Researcher: The target is the Cns1/TTC4 wheel domain-containing protein from Phytophthora, possibly just one domain of it: MEDTSGLRRELQQLSPAQLRELLSASGHGQLLREEKAEEKADVDAQLMAAVKDEGNAFFRQGRMKDAVTAYSRCIAIDPNNAVCLSNRAAAYLKLKQFDLAVADCSEAIEVAPTIKPFMRRAAAYIALREFGRAVDDLIAALEFEPRNKECRAKLQGAVETAVDKAQWVNATPDAEVRYAGVRAAVVLSVQQV

The starting minibinder is: MKEILKFLKQLVKEIKEDVKKGNFNLALNSFFHYIIVWVLSNDEESDKEVIRKFRKFFKKIEKTKDDKKKEKLFKEMIKFLEKQNKKIEEKL

The predicted pose of the binder on its target:
């Protein structure tokens, strides 16, 4: 059930005569209109928070399709809710719907760039074997939190996989030596504790 | 870290040669390798500013079509990379 349809059905339970009677008899038509507008905005905010919490609960329970549905309801209320977009992407990752995860992360980044949608888009790109794009996103994530250990570990893994599969553009006569050098330097950087 | 610094210095040398020859796509690839190795070798909070500068340069060079402007941008970034290499060397 959509949040707007639920609110509309609640309002439809009052007869039109009852609403007109209240507005006419009280002399408070202006105040009732202002209270109704404020009530709708409050209801929308409460519905968004409740649906986000519901999605989070489904996600913790492993019910990813239900989590997607809940987050989608939140996004229907506010298409620019970067948190719900990023959370729906996480559910899409668990469902192995990687293209959908990329799309939601991209939209979240356009609205409000933070570390989570970059890391989640990188995870989707790794699964899609687009390691160069994953590396770009992991570097962007490190701009927000340079010391994030999970991000650094994923960056190292993505680079090692990309080098092993020769997905880096080789543009110099020493390209093969450079690939070996990049892998060696990455291994050495991890060993420097 | 000495081997990492040697590799980073070699990348800057390659970037310089590619820029001199007008091979900006090659220079950009070497710069990307520099960023990756640099980021993995450094994990301080102050690195945020350095990473931001790397990313801004990458975006700006992709939008630049004029070769003279590209050369100027690369020359400024090369000086920045040499500064980062010197900072690493001072820690050794």
């Amino acid at each position: 059930m959509e949040d707007t349809s639920g609110l509309r059905r609640e309002l439809q339970q009052l007869s039109p005569a009852q609403l007109r009677e209240l507005l006419s008899a009280s002399g408070h038509g202006q105040l009732l209109r202002e209270e109704k507008a404020e009530e709708k905005a409050d209801v929308d905010a409460q519905l968004m928070a409740a649906v986000k919490d519901e999605g989070n609960a489904f996600f913790r329970q492993g019910r990813m399709k239900d989590a997607v549905t809940a987050y989608s309801r939140c996004i229907a209320i506010d298409p620019n809710n970067a948190v719900c977009l990023s959370n729906r992407a996480a559910a899409y990752l668990k469902l192995k719907q990687f293209d959908l995860a990329v799309a939601d992360c991209s939209e979240a980044i356009e609205v409000a760039p933070t570390i989570k949608p970059f890391m989640r888009r990188a995870a989707a790109y790794i699964a899609l074997r687009e390691f160069g794009r994953a590396v770009d996103d992991l570097i962007a994530a490190l701009e927000f939190e340079p010391r994030n250990k999970e991000c650094r570990a994923k960056l190292q893994g993505a680079v090692e996989t990309a080098v092993d599969k020769a997905q880096w553009v080789n543009a110099t006569p020493d390209a093969e030596v450079r690939y070996a050098g990049v892998r060696a330097a990455v291994v050495l950087s991890v060993q420097q504790v | 870290m000495k081997e990492i610094l040697k590799f980073l210095k070699q990348l800057v040398k390659e970037i310089k040669e590619d820029v001199k020859k007008g091979n900006f796509n090659l220079a950009l690839n070497s710069f990307f390798h520099y960023i990756i190795v640099w980021v993995l070798s450094n994990d301080e909070e102050s690195d945020k500013e350095v990473i931001r500068k790397f990313r801004k340069f990458f975006k700006k060079i992709e939008k630049t079509k004029d070769d003279k402007k590209k050369e100027k941008l690369f020359k400024e970034m090369i000086k920045f990379l040499e500064k980062q290499n010197k900072k690493i060397e001072e820690k050794l």

Where do they meet?

Modeller: Mostly along target helices. The binder's helix 2 lies against a hydrophobic surface that includes Val135, Val159, Trp168 and Val182. Helix 1 runs from the target's Arg178 to Leu188 and Ser189, while helix 3 brings arginines to its Glu143. Every structure and binding outcome here comes from a prediction model, not from measurement.

Researcher: With the starting design as the current lead, does N29D, L40H and E45F together retain, exceed or fall short of its binding?

Modeller: It falls far short in the prediction, with no reliable pose. The binder's Leu40 sits against the target's Leu155, Gln156 and Val186, where a polar histidine may fit poorly. Asn29 and Glu45 make little or no contact, but their mutations could contribute too.

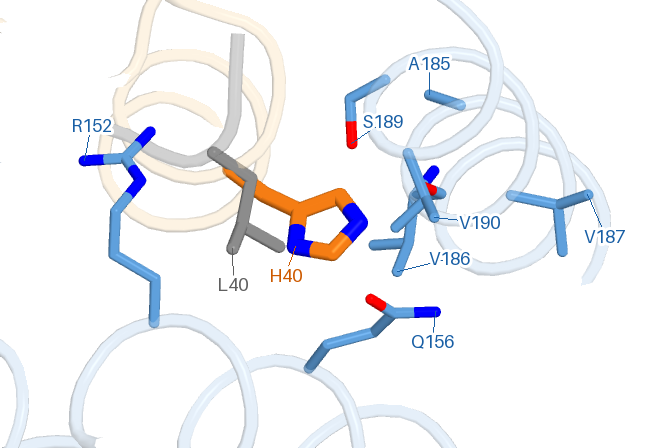
L40H, overlaid on the earlier pose near the target's Arg152, Gln156 and Val186, with the old side chain gray, the new one orange and target residues blue. Throughout, dashed lines are the polar contacts of just the one model drawn; some don't hold up in repeat predictions, and the text doesn't count them.

Researcher: Would V37T hurt how the binder sticks?

Modeller: Yes, it's predicted to hurt badly, and the complex becomes uncertain. Val37, on helix 2, rests on the target's Ala185. Threonine is nearly the same shape but swaps a methyl for a hydroxyl, which suggests this spot needs to stay nonpolar.

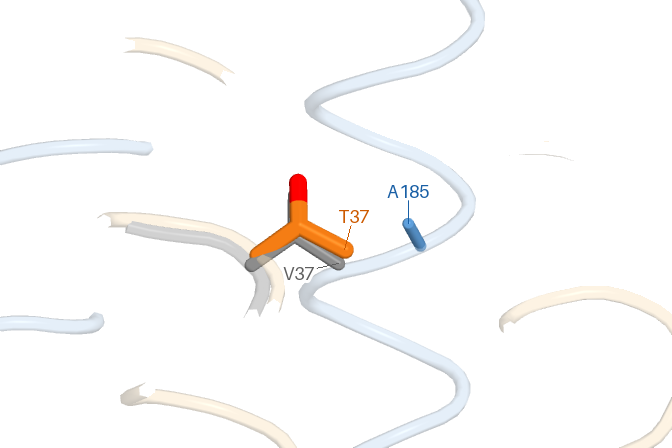
V37T, overlaid on the earlier pose beside the target's Ala185.

Researcher: Does S41E outperform the current lead?

Modeller: No, it's expected to do far worse, with no trustworthy placement. The binder's Ser41 only grazes the target's Arg152 and Ser189. Glutamate might seem a partner for that arginine, but perhaps there is too little room for a long, charged side chain.

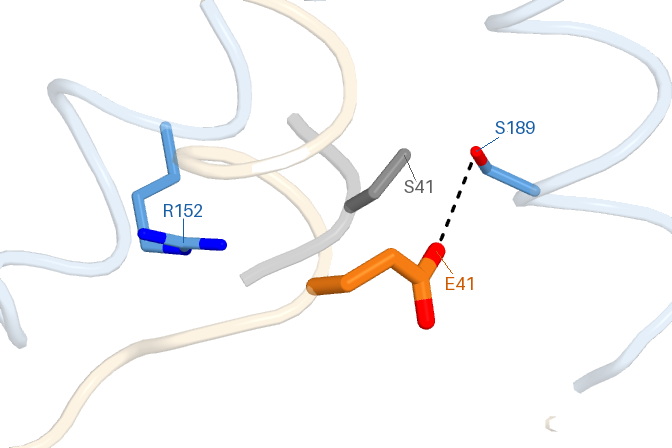
S41E with the target's Arg152 and Ser189.

Researcher: How does a mutant with F7L, L26I and I36Y compare?

Modeller: Its predicted binding falls far short, and no clear pose emerges. In the current lead, Phe7 covers the target's Gly181, Val182 and Ala185, Ile36 nestles among Val135, Val159 and Trp168, and Leu26 has no lasting contact. Tyrosine could crowd that hollow while leucine covers less surface, but the effects can't be separated.

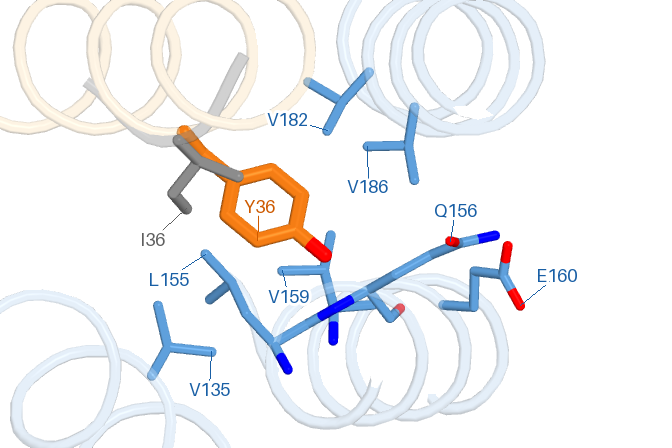
I36Y, overlaid on the earlier pose among the target's Val135, Leu155 and Val159.

Researcher: Would E14A hurt?

Modeller: Yes, severely, according to the model, which no longer settles on a pose. Glu14, on helix 1, forms a salt bridge with the target's Arg178. Alanine can't, so that charge pair probably helps anchor this design.

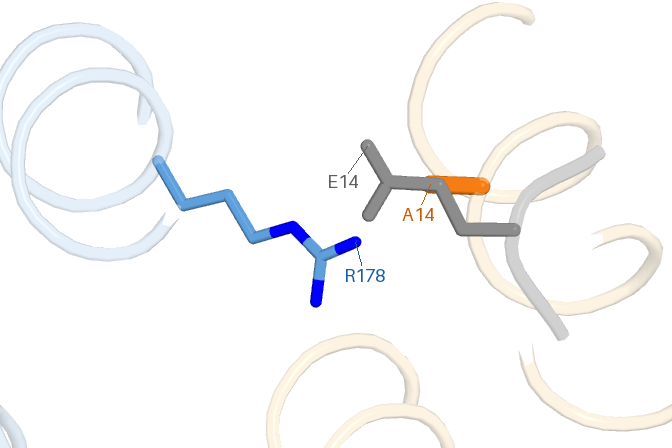
E14A with the target's Arg178.

Researcher: Does combining F7K, H33R and I36F outperform the current lead?

Modeller: No, it underperforms heavily in the prediction, without a dependable pose. Lys7 puts charge where the binder meets a nonpolar patch. His33 lies against the target's Arg178 and Val182, so arginine there risks repulsion, and Phe36 may be too bulky. Any of these could be responsible.

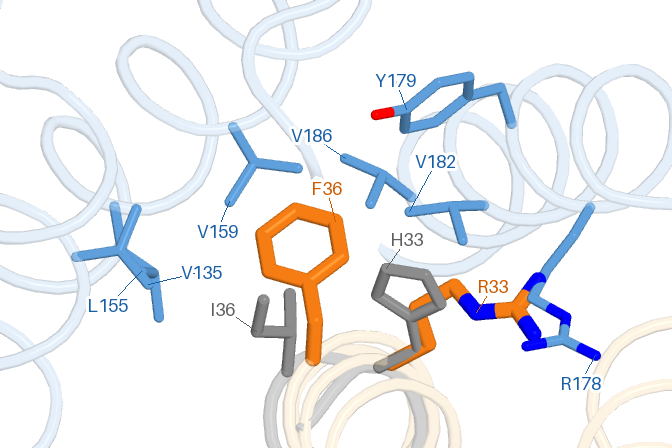
I36F and H33R, overlaid on the earlier pose near the target's Val135, Val159, Arg178 and Val182.

Researcher: Does V39I with E44L retain, exceed or fall short of the current lead's binding?

Modeller: It falls short, as modelled. Ile39 keeps the backbone hydrogen bond to the target's Arg152 and adds contact with Ile139, and Leu44, in the loop, gains a backbone bond to Arg147. However, the binder's Leu40 and Asp43 lose their hydrogen bond and packing, respectively, with Arg152. Those losses may outweigh the gains.

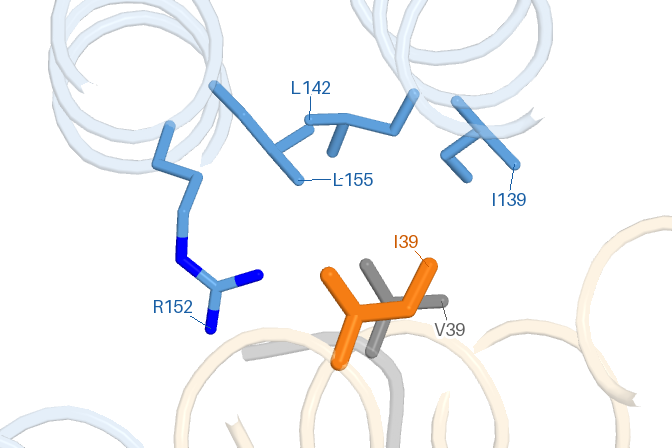
V39I with the target's Ile139, Leu142, Arg152 and Leu155.

Researcher: Would H33F hurt binding?

Modeller: No, it's predicted to help, and this mutant becomes the current lead. The ring keeps its contact with the target's Val182 and trades Arg178 for Tyr179. Phenylalanine likely suits those hydrophobic neighbours better than polar histidine does. The binder's Met1 also gains a backbone hydrogen bond to the target's Gln192.

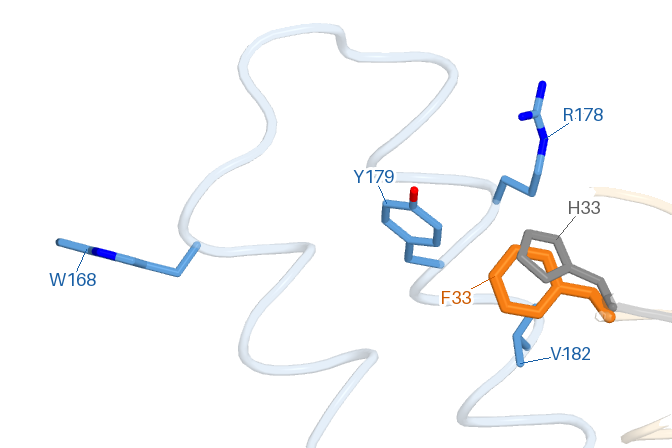
H33F with the target's Trp168, Arg178, Tyr179 and Val182.

Researcher: Does adding D43P and E44G outperform that?

Modeller: No, it's computed to do far worse. The binder's Asp43 now leans on the target's Val193, whereas Pro43 only brushes Arg147 and Arg152. Gly44 offers as little contact as Glu44, and the binder's Glu3 leaves the target's Leu188. Rigid proline beside flexible glycine may reshape the loop.

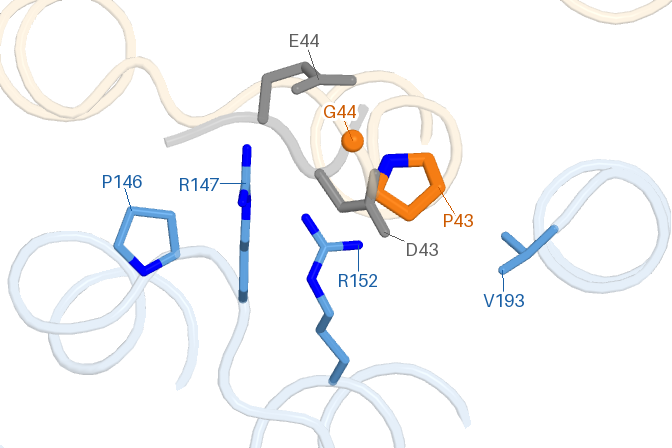
D43P and E44G with the target's Pro146, Arg147, Arg152 and Val193.

Researcher: Where do F32R, D43P and K83E together stand against the current lead?

Modeller: They exceed its predicted binding, and all three carry forward. Phe32 lies against the target's Val135 and Asp136. Arginine keeps Val135, reaches Trp168 and forms a salt bridge with Asp136, a plausible but unisolated source of the gain. Pro43 holds on to the target's Val193 this time, so proline is tolerated in this combination. Glu83 stays off the interface, and the binder's Asn42 loses a backbone bond to the target's Arg152.

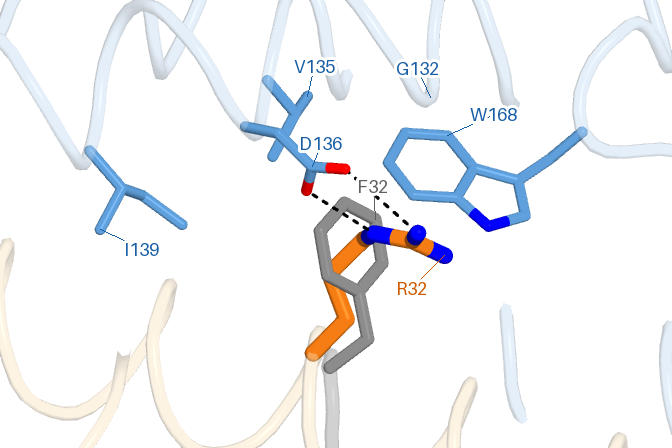
F32R with the target's Val135, Asp136 and Trp168.

Researcher: Would I4A, L26M and I36L hurt?

Modeller: Yes, a large loss is predicted. Ala4 no longer reaches the target's Leu188 and Ser189, and Met26 loses a faint touch on Arg178. Leu36 keeps Leu155 and Val159 but lets go of Val135 and Trp168. The binder's Phe33 also leaves the target's Tyr179, and contacts with Arg152 shift from the binder's Leu40 to Pro43 and Ser46. Thinner hydrophobic packing is the likely cost.

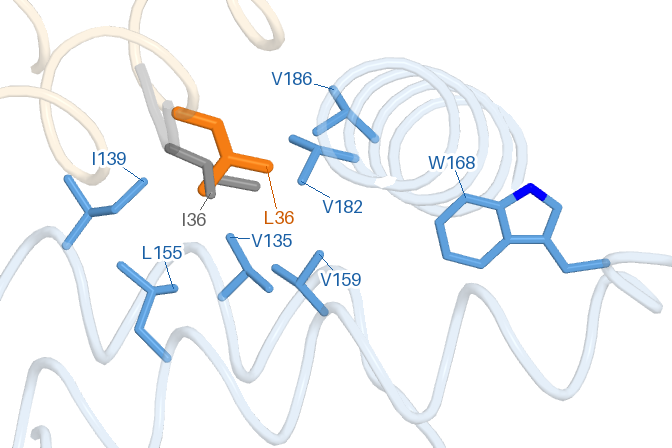
I36L with the target's Val135, Leu155, Val159 and Trp168.

Researcher: Does F57L outperform the current lead?

Modeller: No, they're predicted to perform alike, so Phe57 stays. Neither side chain at this helix 3 position makes lasting contact with the target.

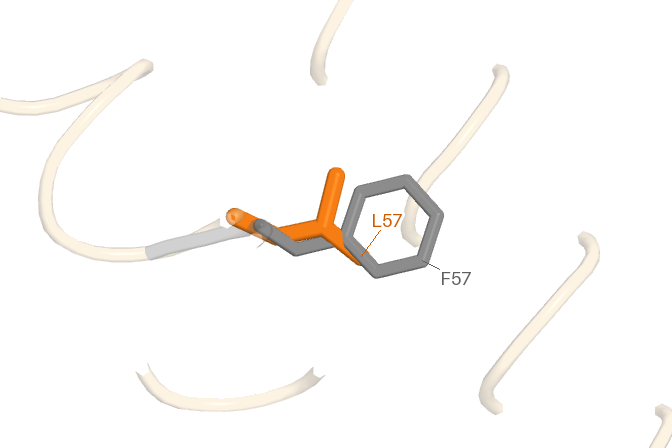
F57L, with no target residue close enough to be drawn.

Researcher: Does I4V with R32E retain, exceed or fall short of the current lead's binding?

Modeller: It falls far short in the model. Glu32 replaces the salt bridge with a negative charge near the target's Asp136, which should repel. The shorter Val4 only skims the target's Leu188, Ser189 and Gln192, so both mutations may contribute.

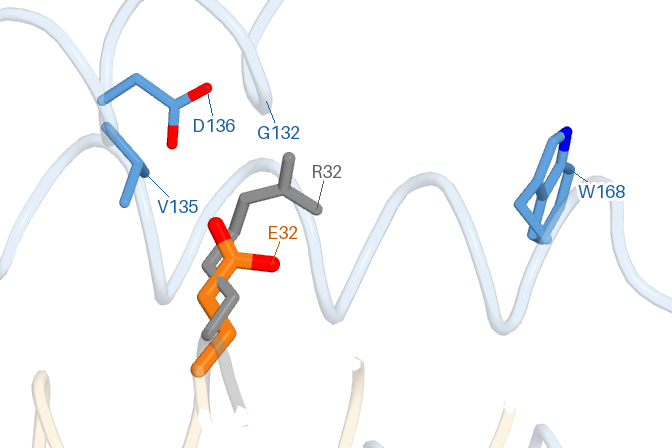
R32E with the target's Val135, Asp136 and Trp168.

Researcher: Would L11K with S41A hurt?

Modeller: No, they're expected to help, and both join the current lead. Leu11 has no lasting target contact, but lysine hydrogen-bonds to the backbone of the target's Arg178. Ala41 sits against Ser189, as serine does by this stage, consistent with a spot suited to small residues. The binder's Val37 gains a backbone bond to Ser189, and its Lys48 bonds to the backbone of the target's Phe144. Glu14 loses its salt bridge, so that pair appears dispensable in this setting. Neither mutation can take sole credit.

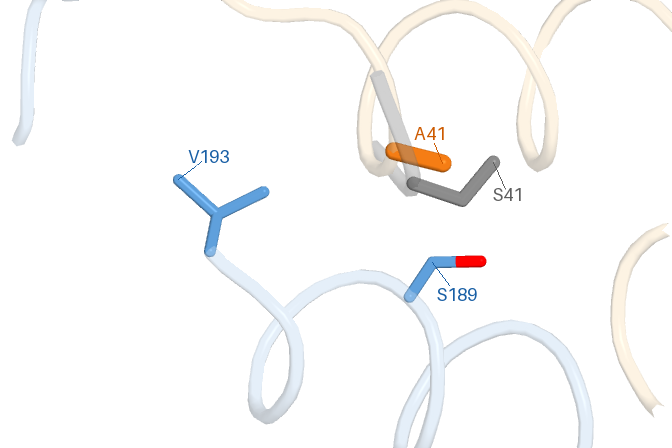
S41A with the target's Ser189 and Val193.

Researcher: Does F7L alone outperform the current lead?

Modeller: No, it's predicted to underperform. Leucine keeps the target's Ala185 but loses Val182. The binder's Leu40 and Ile51 gain some packing, while its Glu3, Ile36 and Val37 lose contacts with the target's Leu188, Leu155 and Ser189, respectively. The broader ring probably seats helix 1 better.

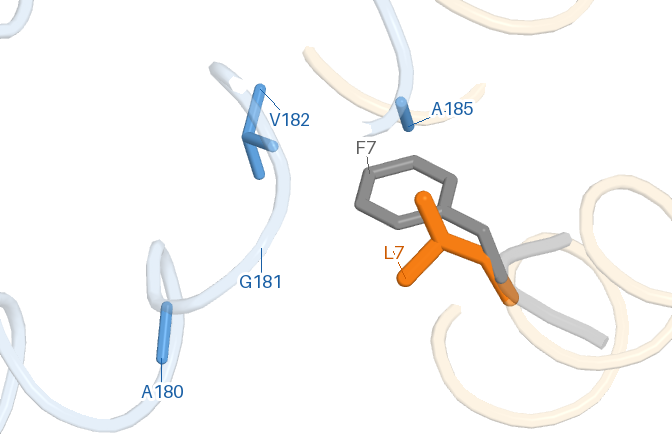
F7L with the target's Gly181, Val182 and Ala185.

Researcher: Does K48R retain, exceed or fall short of the current lead's binding?

Modeller: It roughly retains it in the prediction, so Lys48 stays. Lysine lies along the target's Glu143, Phe144 and Pro146, bonding to the Phe144 backbone. Arginine keeps Pro146 and bonds to the Glu143 backbone instead, apparently an even trade.

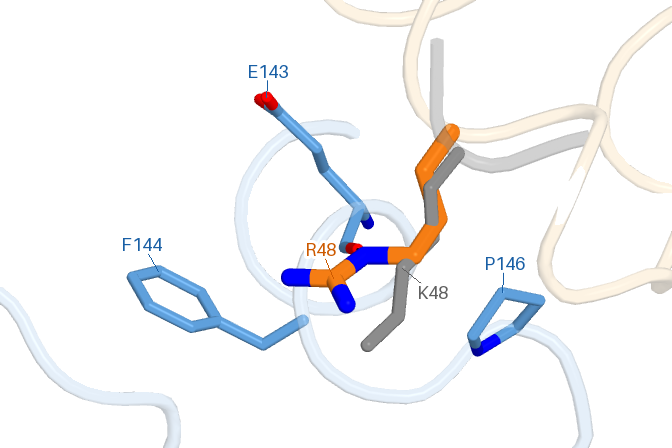
K48R with the target's Glu143, Phe144 and Pro146.

Researcher: Which design is best overall?

Modeller: The one carrying L11K, F32R, H33F, S41A, D43P and K83E. Its predicted binding is far better than the start's, with a confidently modelled interface: MKEILKFLKQKVKEIKEDVKKGNFNLALNSFRFYIIVWVLANPEESDKEVIRKFRKFFKKIEKTKDDKKKEKLFKEMIKFLEEQNKKIEEKL

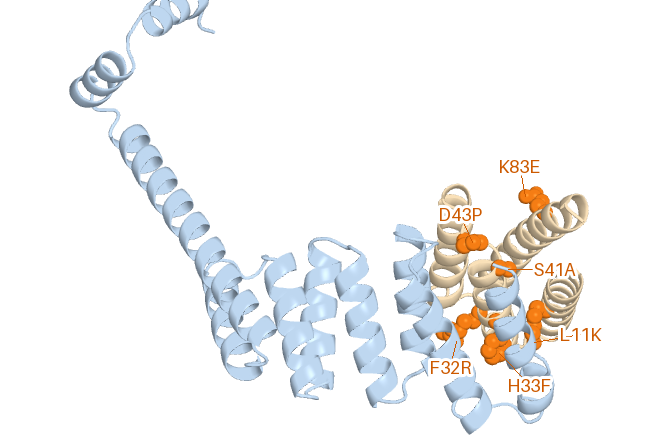
The final complex, with the target pale blue, the binder pale orange and side chains that differ from the start as orange spheres.

Researcher: What does this target want from a binder?

Modeller: The predictions favor a hydrophobic core on helix 2: Phe33 against the target's Trp168, Tyr179 and Val182, Ile36 among Val135, Leu155 and Val159, Val37 on Ala185, and Leu40 against Leu155 and Val186. Helix 1 extends it with Ile4 on the target's Leu188 and Phe7 on Val182 and Ala185. The binder's position 41 seems best kept small.

Around that core, they favor complementary polar groups. The binder's Arg32 pairs with the target's Asp136, and its Arg52 and Arg55 with Glu143. The target's Arg178 takes a backbone hydrogen bond from Lys11 and an acidic partner, Asp18 in the final design. Lysine or arginine serves at binder position 48.

They disfavor a polar side chain at 37, glutamate at 41 and leucine at 7. With less certainty, since these came in combinations, they also argue against histidine at 40, an acid at 32, shrinking Ile4, replacing Ile36 and pairing Pro43 with Gly44.